Researcher: A methionine sits on a strand at the heart of this site, with basic residues nearby. The target is the ribonuclease P protein component from Prevotellaceae.

Its sequence is: MFPLRVVYLLTDQPDGDLQHVVPVKMMVSVSKRHFKRAVKRNRVKRQVREAYRQNKEIVVSSMADSPNRQLLLGFIWMSDELHDTDTVERSMQVLLKRVADKL

The starting minibinder is: HESKIELFERRGKYVVQLPMGDPNLPVKVGVIIAEEEEEEEVDIIEIIQITIGLAKILASGEDEDEYDYDINEESEKEAKELLEKAIELEKQQ

Folding the sequences together gives this model.
């Protein structure tokens, strides 16, 4: 079971005055409807961020061919339960590969 | 200009007009799910909230990798207002 969903936003920046920006930015959303205690929500957020950091090259490498574009990722936690790190990492890999296919 | 939201799922897309952004900037938004095993309902309000958050980060011009954007009652209200406005416009057509 995959506990994550991702919303992506991809923009093409206008030419003319190129600026170096971080090519991929991310955020994590964990709703209070899943965990009322902030400790659990923050634990999940850290887990998701770590999985992203371990796997972000999947999308960063795809953005290297398009220096004028920027990708923003919003990860949404979907589960009422905690999941182990291997499960979260596998979900992250699948999502990032599918996002990369859309680039 | 009026905000438009078209759902990006497997073959759809969200079209969000950013209230603080350039309306002519080409922006592509989509939603990725890992499996066909999703629940019977998609929380469109949450998706709109997240999309608004991403749009705000984009408009900020900040150059960091990771951001904090927690959805709350205020962002939920904003998303509901956008959706209600879109539904009302559809009725006028």
């Amino acid at each position: 079971m995959f506990p994550l969903r991702v919303v992506y936003l991809l923009t093409d920046q206008p030419d003319g005055d190129l600026q170096h920006v971080v090519p991929v930015k991310m955020m994590v959303s964990v709703s209070k409807r899943h965990f009322k205690r902030a400790v659990k929500r923050n634990r999940v957020k850290r887990q998701v961020r770590e999985a992203y950091r371990q796997n972000k090259e999947i999308v960063v490498s795809s953005m290297a061919d398009s220096p004028n574009r920027q990708l923003l990722l919003g990860f949404i936690w979907m589960s009422d339960e905690l999941h182990d790190t291997d499960t979260v990492e596998r979900s992250m890999q699948v999502l990032l590969k599918r996002v990369a296919d859309k680039l | 200009h009026e905000s438009k939201i078209e759902l990006f799922e497997r073959r759809g897309k969200y079209v969000v007009q950013l209230p603080m952004g350039d309306p002519n900037l080409p922006v592509k938004v989509g939603v990725i799910i890992a499996e066909e095993e999703e629940e019977e309902e998609v929380d469109i309000i949450e998706i709109i909230q997240i999309t608004i958050g991403l749009a705000k980060i984009l408009a900020s011009g900040e150059d960091e990798d990771e951001y904090d954007y927690d959805i709350n009652e205020e962002s939920e209200k904003e998303a509901k207002e956008l959706l209600e406005k879109a539904i009302e416009l559809e009725k006028q057509q």

How do they meet?

Modeller: Every structure and outcome here is computed, with binding inferred from modelled complexes rather than measured. The binder's second helix lies across the target's sheet, including that methionine, M27. Its first strand pairs with target V6, Y8 and L10, and its second with target M26. Each design is compared with the parent, the best so far.

Researcher: What does P19L+L25F+Y69F do?

Modeller: It is predicted to boost binding and becomes the parent. Loop residue F25 settles against target T11, while F69 keeps the second strand's contact with target M27 and adds a backbone hydrogen bond to S29. Binder Y67 also pairs with target V28. Position 19 makes no lasting contact. Better strand pairing may contribute, but no edit is isolated.

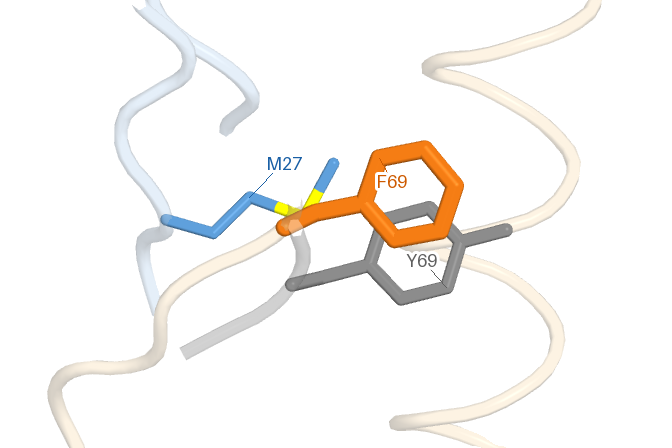
Y69F beside target M27, with the old side chain gray, the new one orange and target residues blue. Only one of the repeated predictions is pictured each time, with dashes for its possible hydrogen bonds; the description keeps to bonds found in a majority of the models.

Researcher: And D65N+I71V?

Modeller: The predicted effect is strongly negative. Neutral N65 keeps the loop's backbone bond to target M26 but loses the salt bridge to K56, a possible cause. Either residue at 71 only grazes target S29.

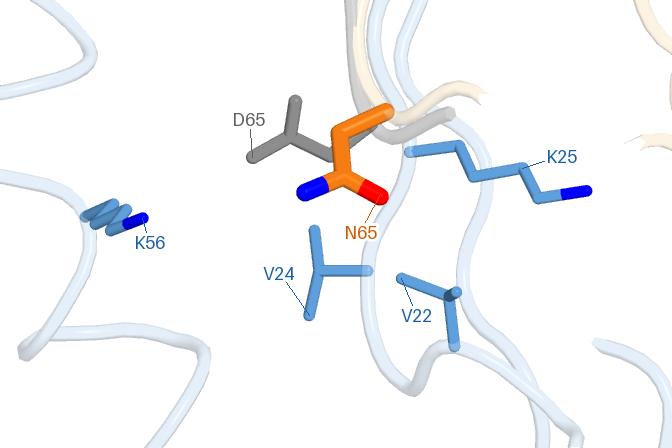
D65N with target V22, V24, K25 and K56.

Researcher: How about E35R+L58I?

Modeller: It comes out far behind in the prediction. On the second helix, I58 trades target T11 for L9, and binder K28 unpairs from target L10. R35 loses a faint contact with target R98, perhaps through charge repulsion.

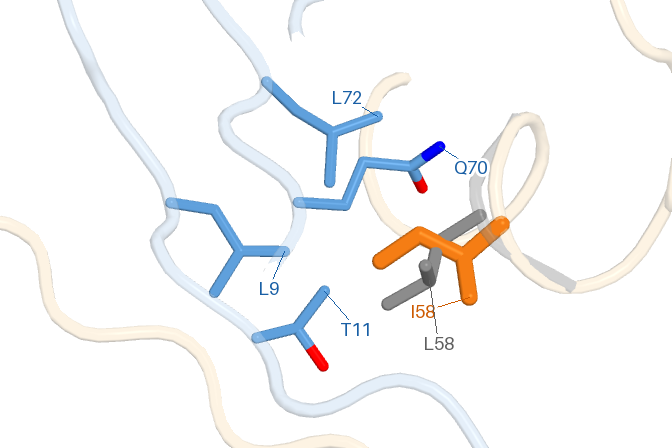
L58I with target L9, T11, Q70 and L72.

Researcher: G30S+E66M?

Modeller: This is predicted to diminish binding sharply. The pose shifts, and S30 loses glycine's backbone pairing with target Y8, possibly for lack of room. M66 lies against target M26, R49 and Y52 but cannot keep the salt bridge to R53.

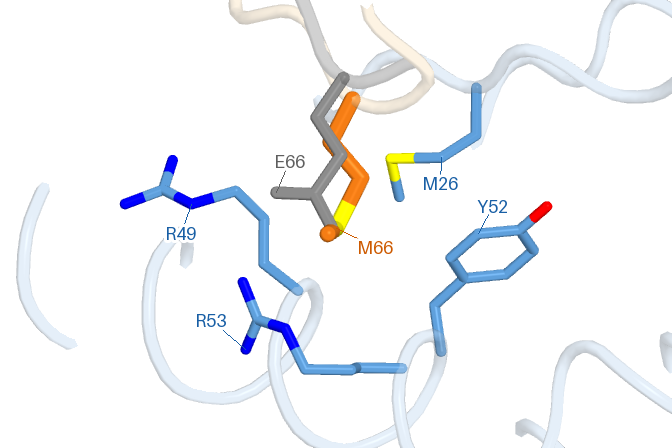
E66M with target M26, R49, Y52 and R53.

Researcher: What happens with A34K+I71K?

Modeller: It is predicted to be very damaging. Loop residue 34 leaves target M1 and merely brushes R5, while 71 shifts its faint contact from target S29 to S31. Binder K28 unpairs from target L10. Lysines may suit this basic surface poorly.

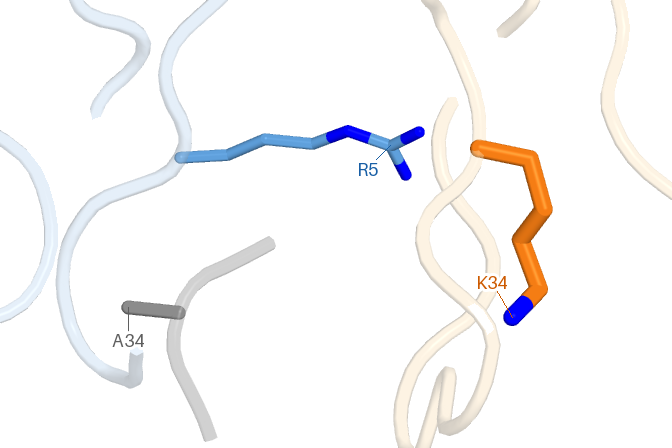
A34K near target R5, with the old binder laid onto the new pose.

Researcher: And L54V+A55W?

Modeller: The design falls far behind in the prediction, with no reliable placement. L54 reaches from the second helix to target V7, L9, M27, L72, L73 and G74, whereas A55 just skims L9. Valine may underfill that hydrophobic patch, and tryptophan may crowd it.

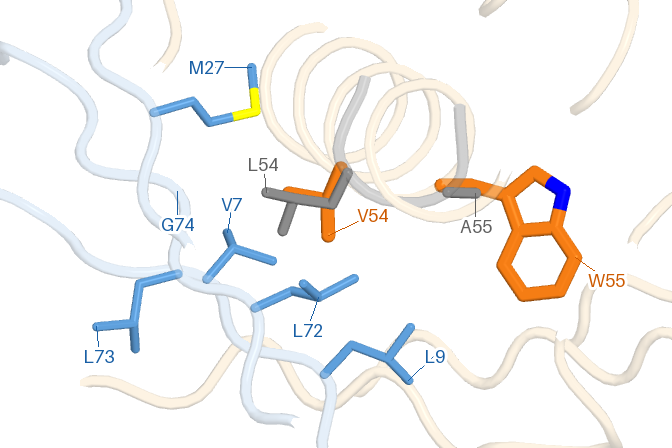
L54V+A55W with target V7, L9, M27 and L72 to G74.

Researcher: E35L+L54S?

Modeller: The predicted effect is heavily negative, and the pose is too uncertain for reading contacts. Small, polar serine probably cannot replace leucine on the sheet, though removing the acid near target R98 may also matter.

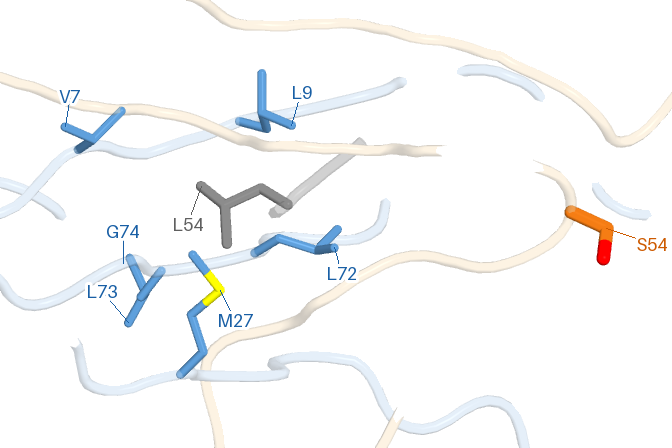
L54S laid onto the parent's pose, with target V7, L9, M27 and L72 to G74.

Researcher: What about G30E+A34G+I71F?

Modeller: It is predicted to diminish binding greatly. F71 gains contact with target S29 and S31, but the pose moves, G34 leaves target M1, and the first strand unpairs from target Y8 and L10. As with serine, any side chain at 30 may obstruct pairing.

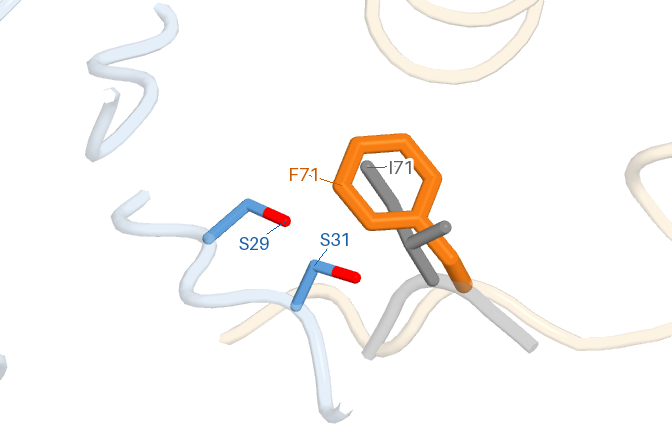
I71F with target S29 and S31.

Researcher: E35K+E66D?

Modeller: This is predicted to be severely damaging, and no dependable pose emerges. Aspartate may be too short for E66's salt bridge to target R53, and K35 may repel target R98.

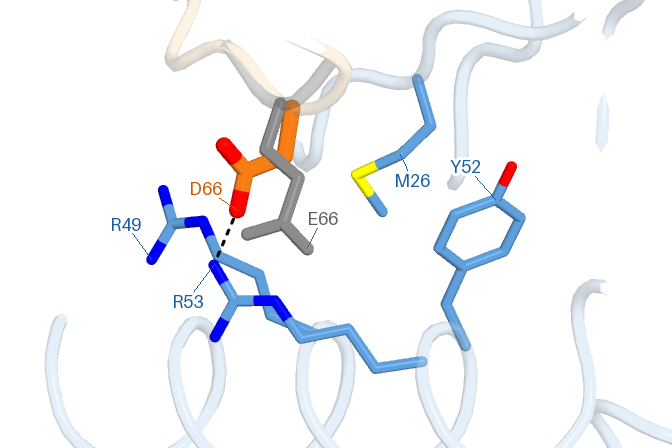
E66D with target M26, R49, Y52 and R53.

Researcher: And E41D+E62D?

Modeller: It comes out ahead in the prediction, and both edits carry forward. D62 keeps its loop's backbone bond to target K25 and adds a salt bridge there, so the shorter acid may be better placed. Residue 41 still only brushes target R5, although its share cannot be separated.

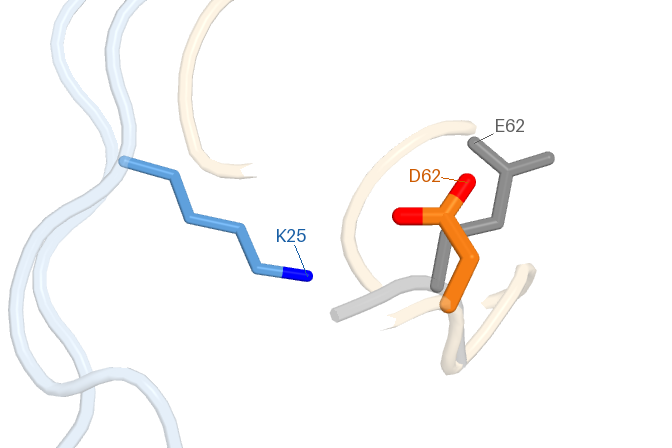
E62D with target K25.

Researcher: How does D65Y+E66N fare?

Modeller: Its predicted effect is strongly negative, leaving no trustworthy pose. In the parent, D65 pairs with target M26, now without the K56 bridge, while E66 lies along target M26, R49 and R53. Losing negative charge, including the bridge to R53, is a plausible cause.

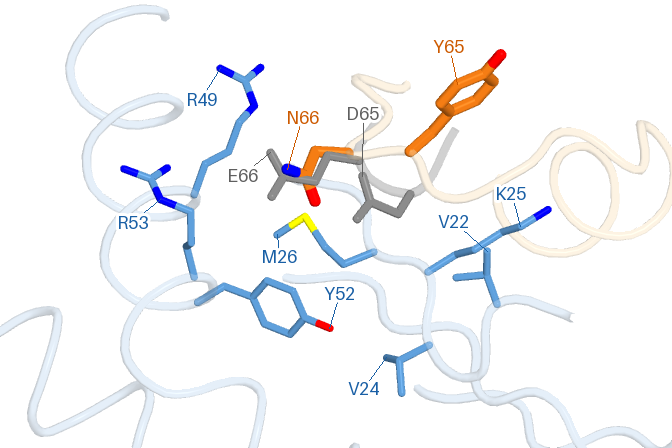
D65Y+E66N with target K25, M26, R49, Y52 and R53.

Researcher: L7K+F8D?

Modeller: It is predicted to be advantageous and becomes the parent. On the first helix, F8 only grazes target V7, and neither new residue makes a lasting contact. Elsewhere, some packing is gained and some lost, so the contacts don't explain this result.

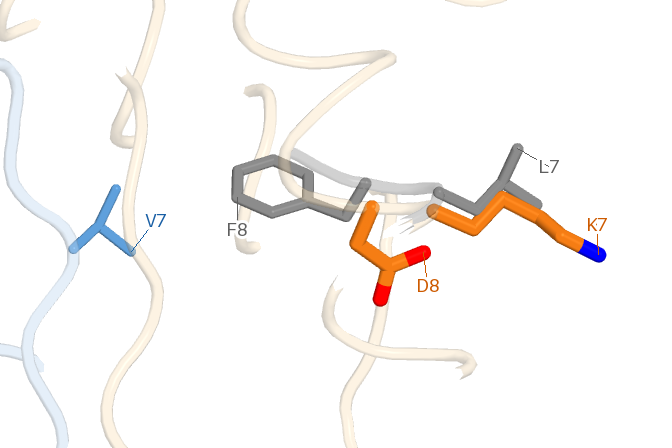
L7K+F8D with target V7.

Researcher: What about V42F+I57L?

Modeller: It lands far behind in the prediction. I57 covers target M27 and L72, but L57 meets K25 instead, suggesting that shape matters on this helix face. In the loop, F42 loses a faint contact with target R5.

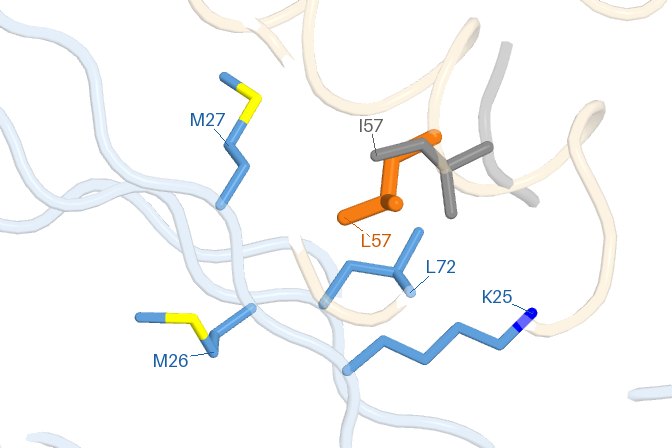
I57L with target K25, M26, M27 and L72.

Researcher: V31W+E46D?

Modeller: This is predicted to diminish binding substantially. W31 on the first strand rests against target V7, which valine only skims, and D46 keeps the salt bridge to target R33 but loses I76. Extra bulk or shorter reach could be responsible.

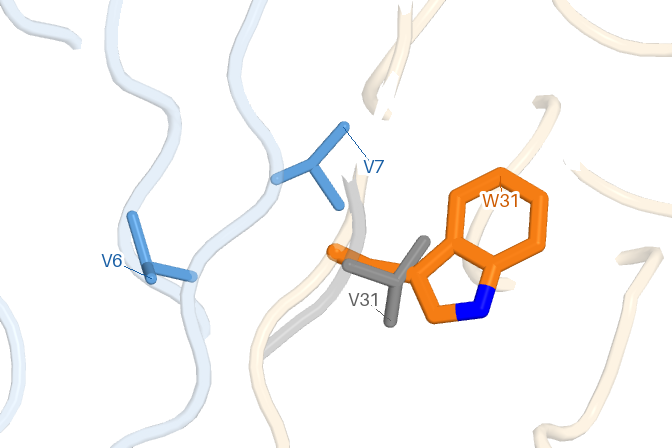
V31W with target V6 and V7.

Researcher: And E35R+Y67L?

Modeller: The predicted effect is very negative. R35 forfeits the salt bridge that E35 now makes with target R98. L67 stays paired with target M26 but loses the pairing with V28 and tyrosine's packing against K25 and M27. Both ends of the interface seem to suffer.

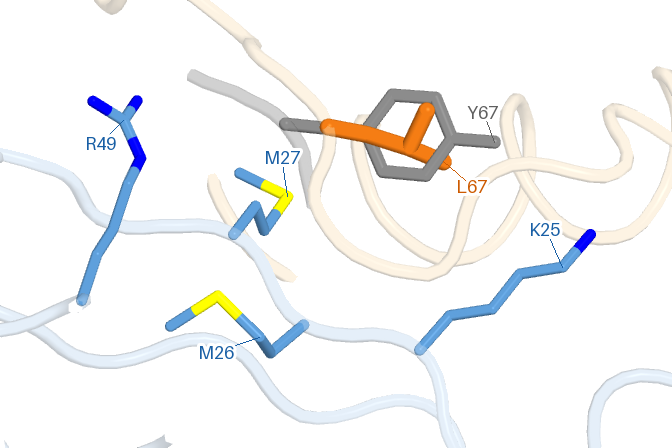
Y67L with target K25, M26, M27 and R49.

Researcher: What does V31E+A55E do?

Modeller: It is predicted to be highly damaging. E31 gains packing and a salt bridge with target R5, but binder E37 loses its own bridge there. E55, like alanine, hardly reaches target L9. Placing charges beside the hydrophobic sheet may be costly.

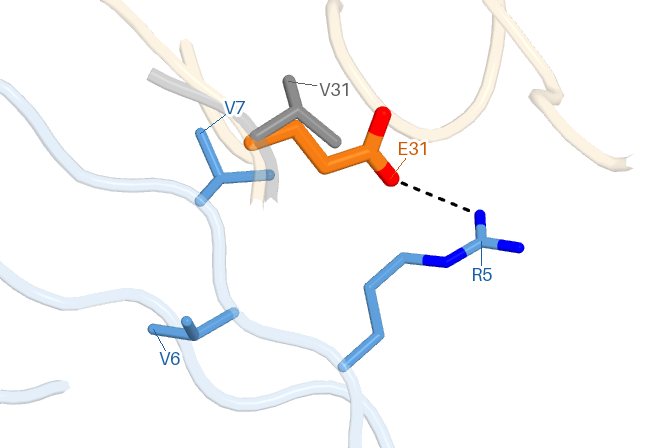
V31E with target R5, V6 and V7.

Researcher: D65M+F69W+D70E?

Modeller: The design comes out far behind in the prediction. M65 adds contact with target V22, and E70 bridges to target R41 as well as K45. However, W69 loses target S29, and binder E35 and E37 lose their salt bridges. Those losses may outweigh the gains.

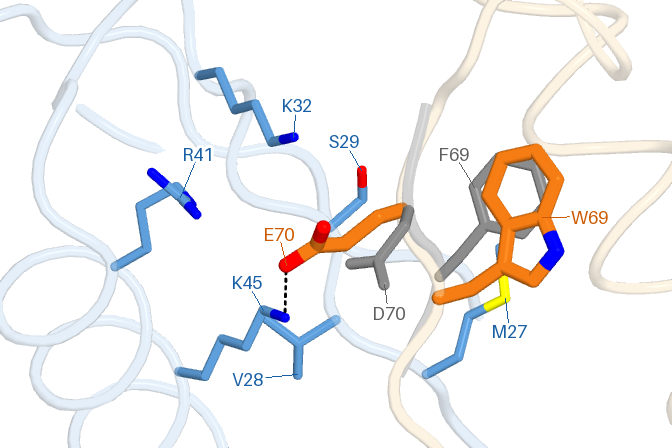
F69W+D70E with target M27, V28, S29, R41 and K45.

Researcher: How about K28E+T51V?

Modeller: It is predicted to be tolerated, with about the same result, so the parent stays. E28 loses lysine's contacts with target Y8 and K102 but remains paired with L10, suggesting that the backbone matters more here. Either residue at 51 only skims target V7 and L9.

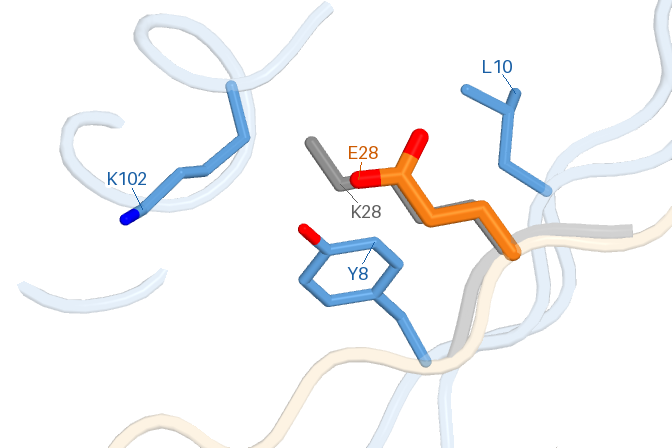
K28E with target Y8, L10 and K102.

Researcher: And E37M+I57Q?

Modeller: The predicted effect is negative. M37 swaps the loop's salt bridge to target R5 for packing against R5 and M78. Q57 keeps target L72 but loses M27, as leucine does, which suggests that isoleucine fits that methionine better.

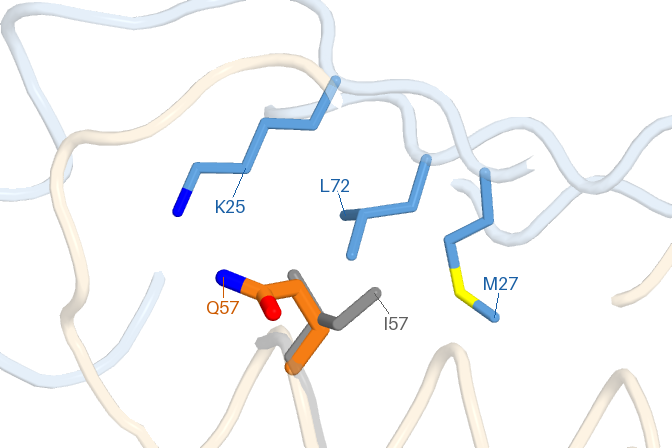
I57Q with target K25, M27 and L72.

Researcher: Which design is best overall?

Modeller: The one carrying L7K+F8D+P19L+L25F+E41D+E62D+Y69F, which comes out far ahead of the start in the prediction and has a confidently modelled interface.

Its sequence is: HESKIEKDERRGKYVVQLLMGDPNFPVKVGVIIAEEEEEEDVDIIEIIQITIGLAKILASGDDEDEYDFDINEESEKEAKELLEKAIELEKQQ

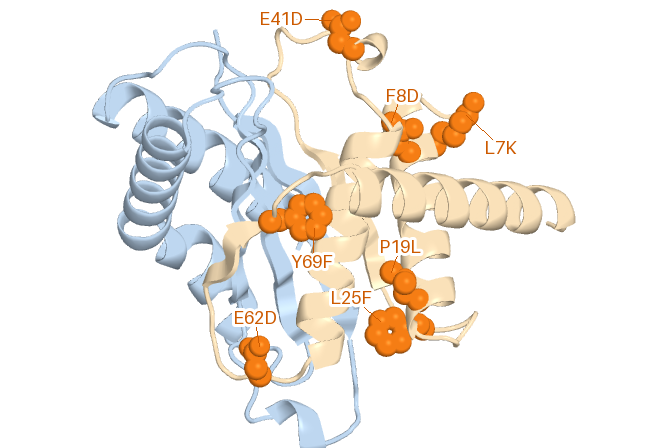
The whole final complex, with the target pale blue, the binder pale orange and side chains that differ from the start as orange spheres.

Researcher: What does this target want from a binder?

Modeller: The predictions favor a hydrophobic helix face between paired strands, although the edits come in groups, so each position's role is an inference. Binder I50, L54, I57 and L58 cover the sheet around target V7, L9, M27 and L72, with leucine preferred at 54 and 58 and isoleucine at 57. On one side, binder K28, G30 and I32 pair with target L10, Y8 and V6, and glycine appears to suit 30. On the other, aromatic Y67 and F69 lie against target M27 and pair with V28.

Around this core, the predictions favor acids facing the target's bases: binder E35 with target R98, E37 with R5, E46 with R33, D62 with K25, E66 with R53, and D68 and D70 with K45. They disfavor shrinking L54, adding a side chain at 30, putting bulk or charge at 31 or 55, placing positive residues at 34 or 35, and shortening or neutralizing E66. A new contact is seldom favored when it costs existing strand pairing or salt bridges.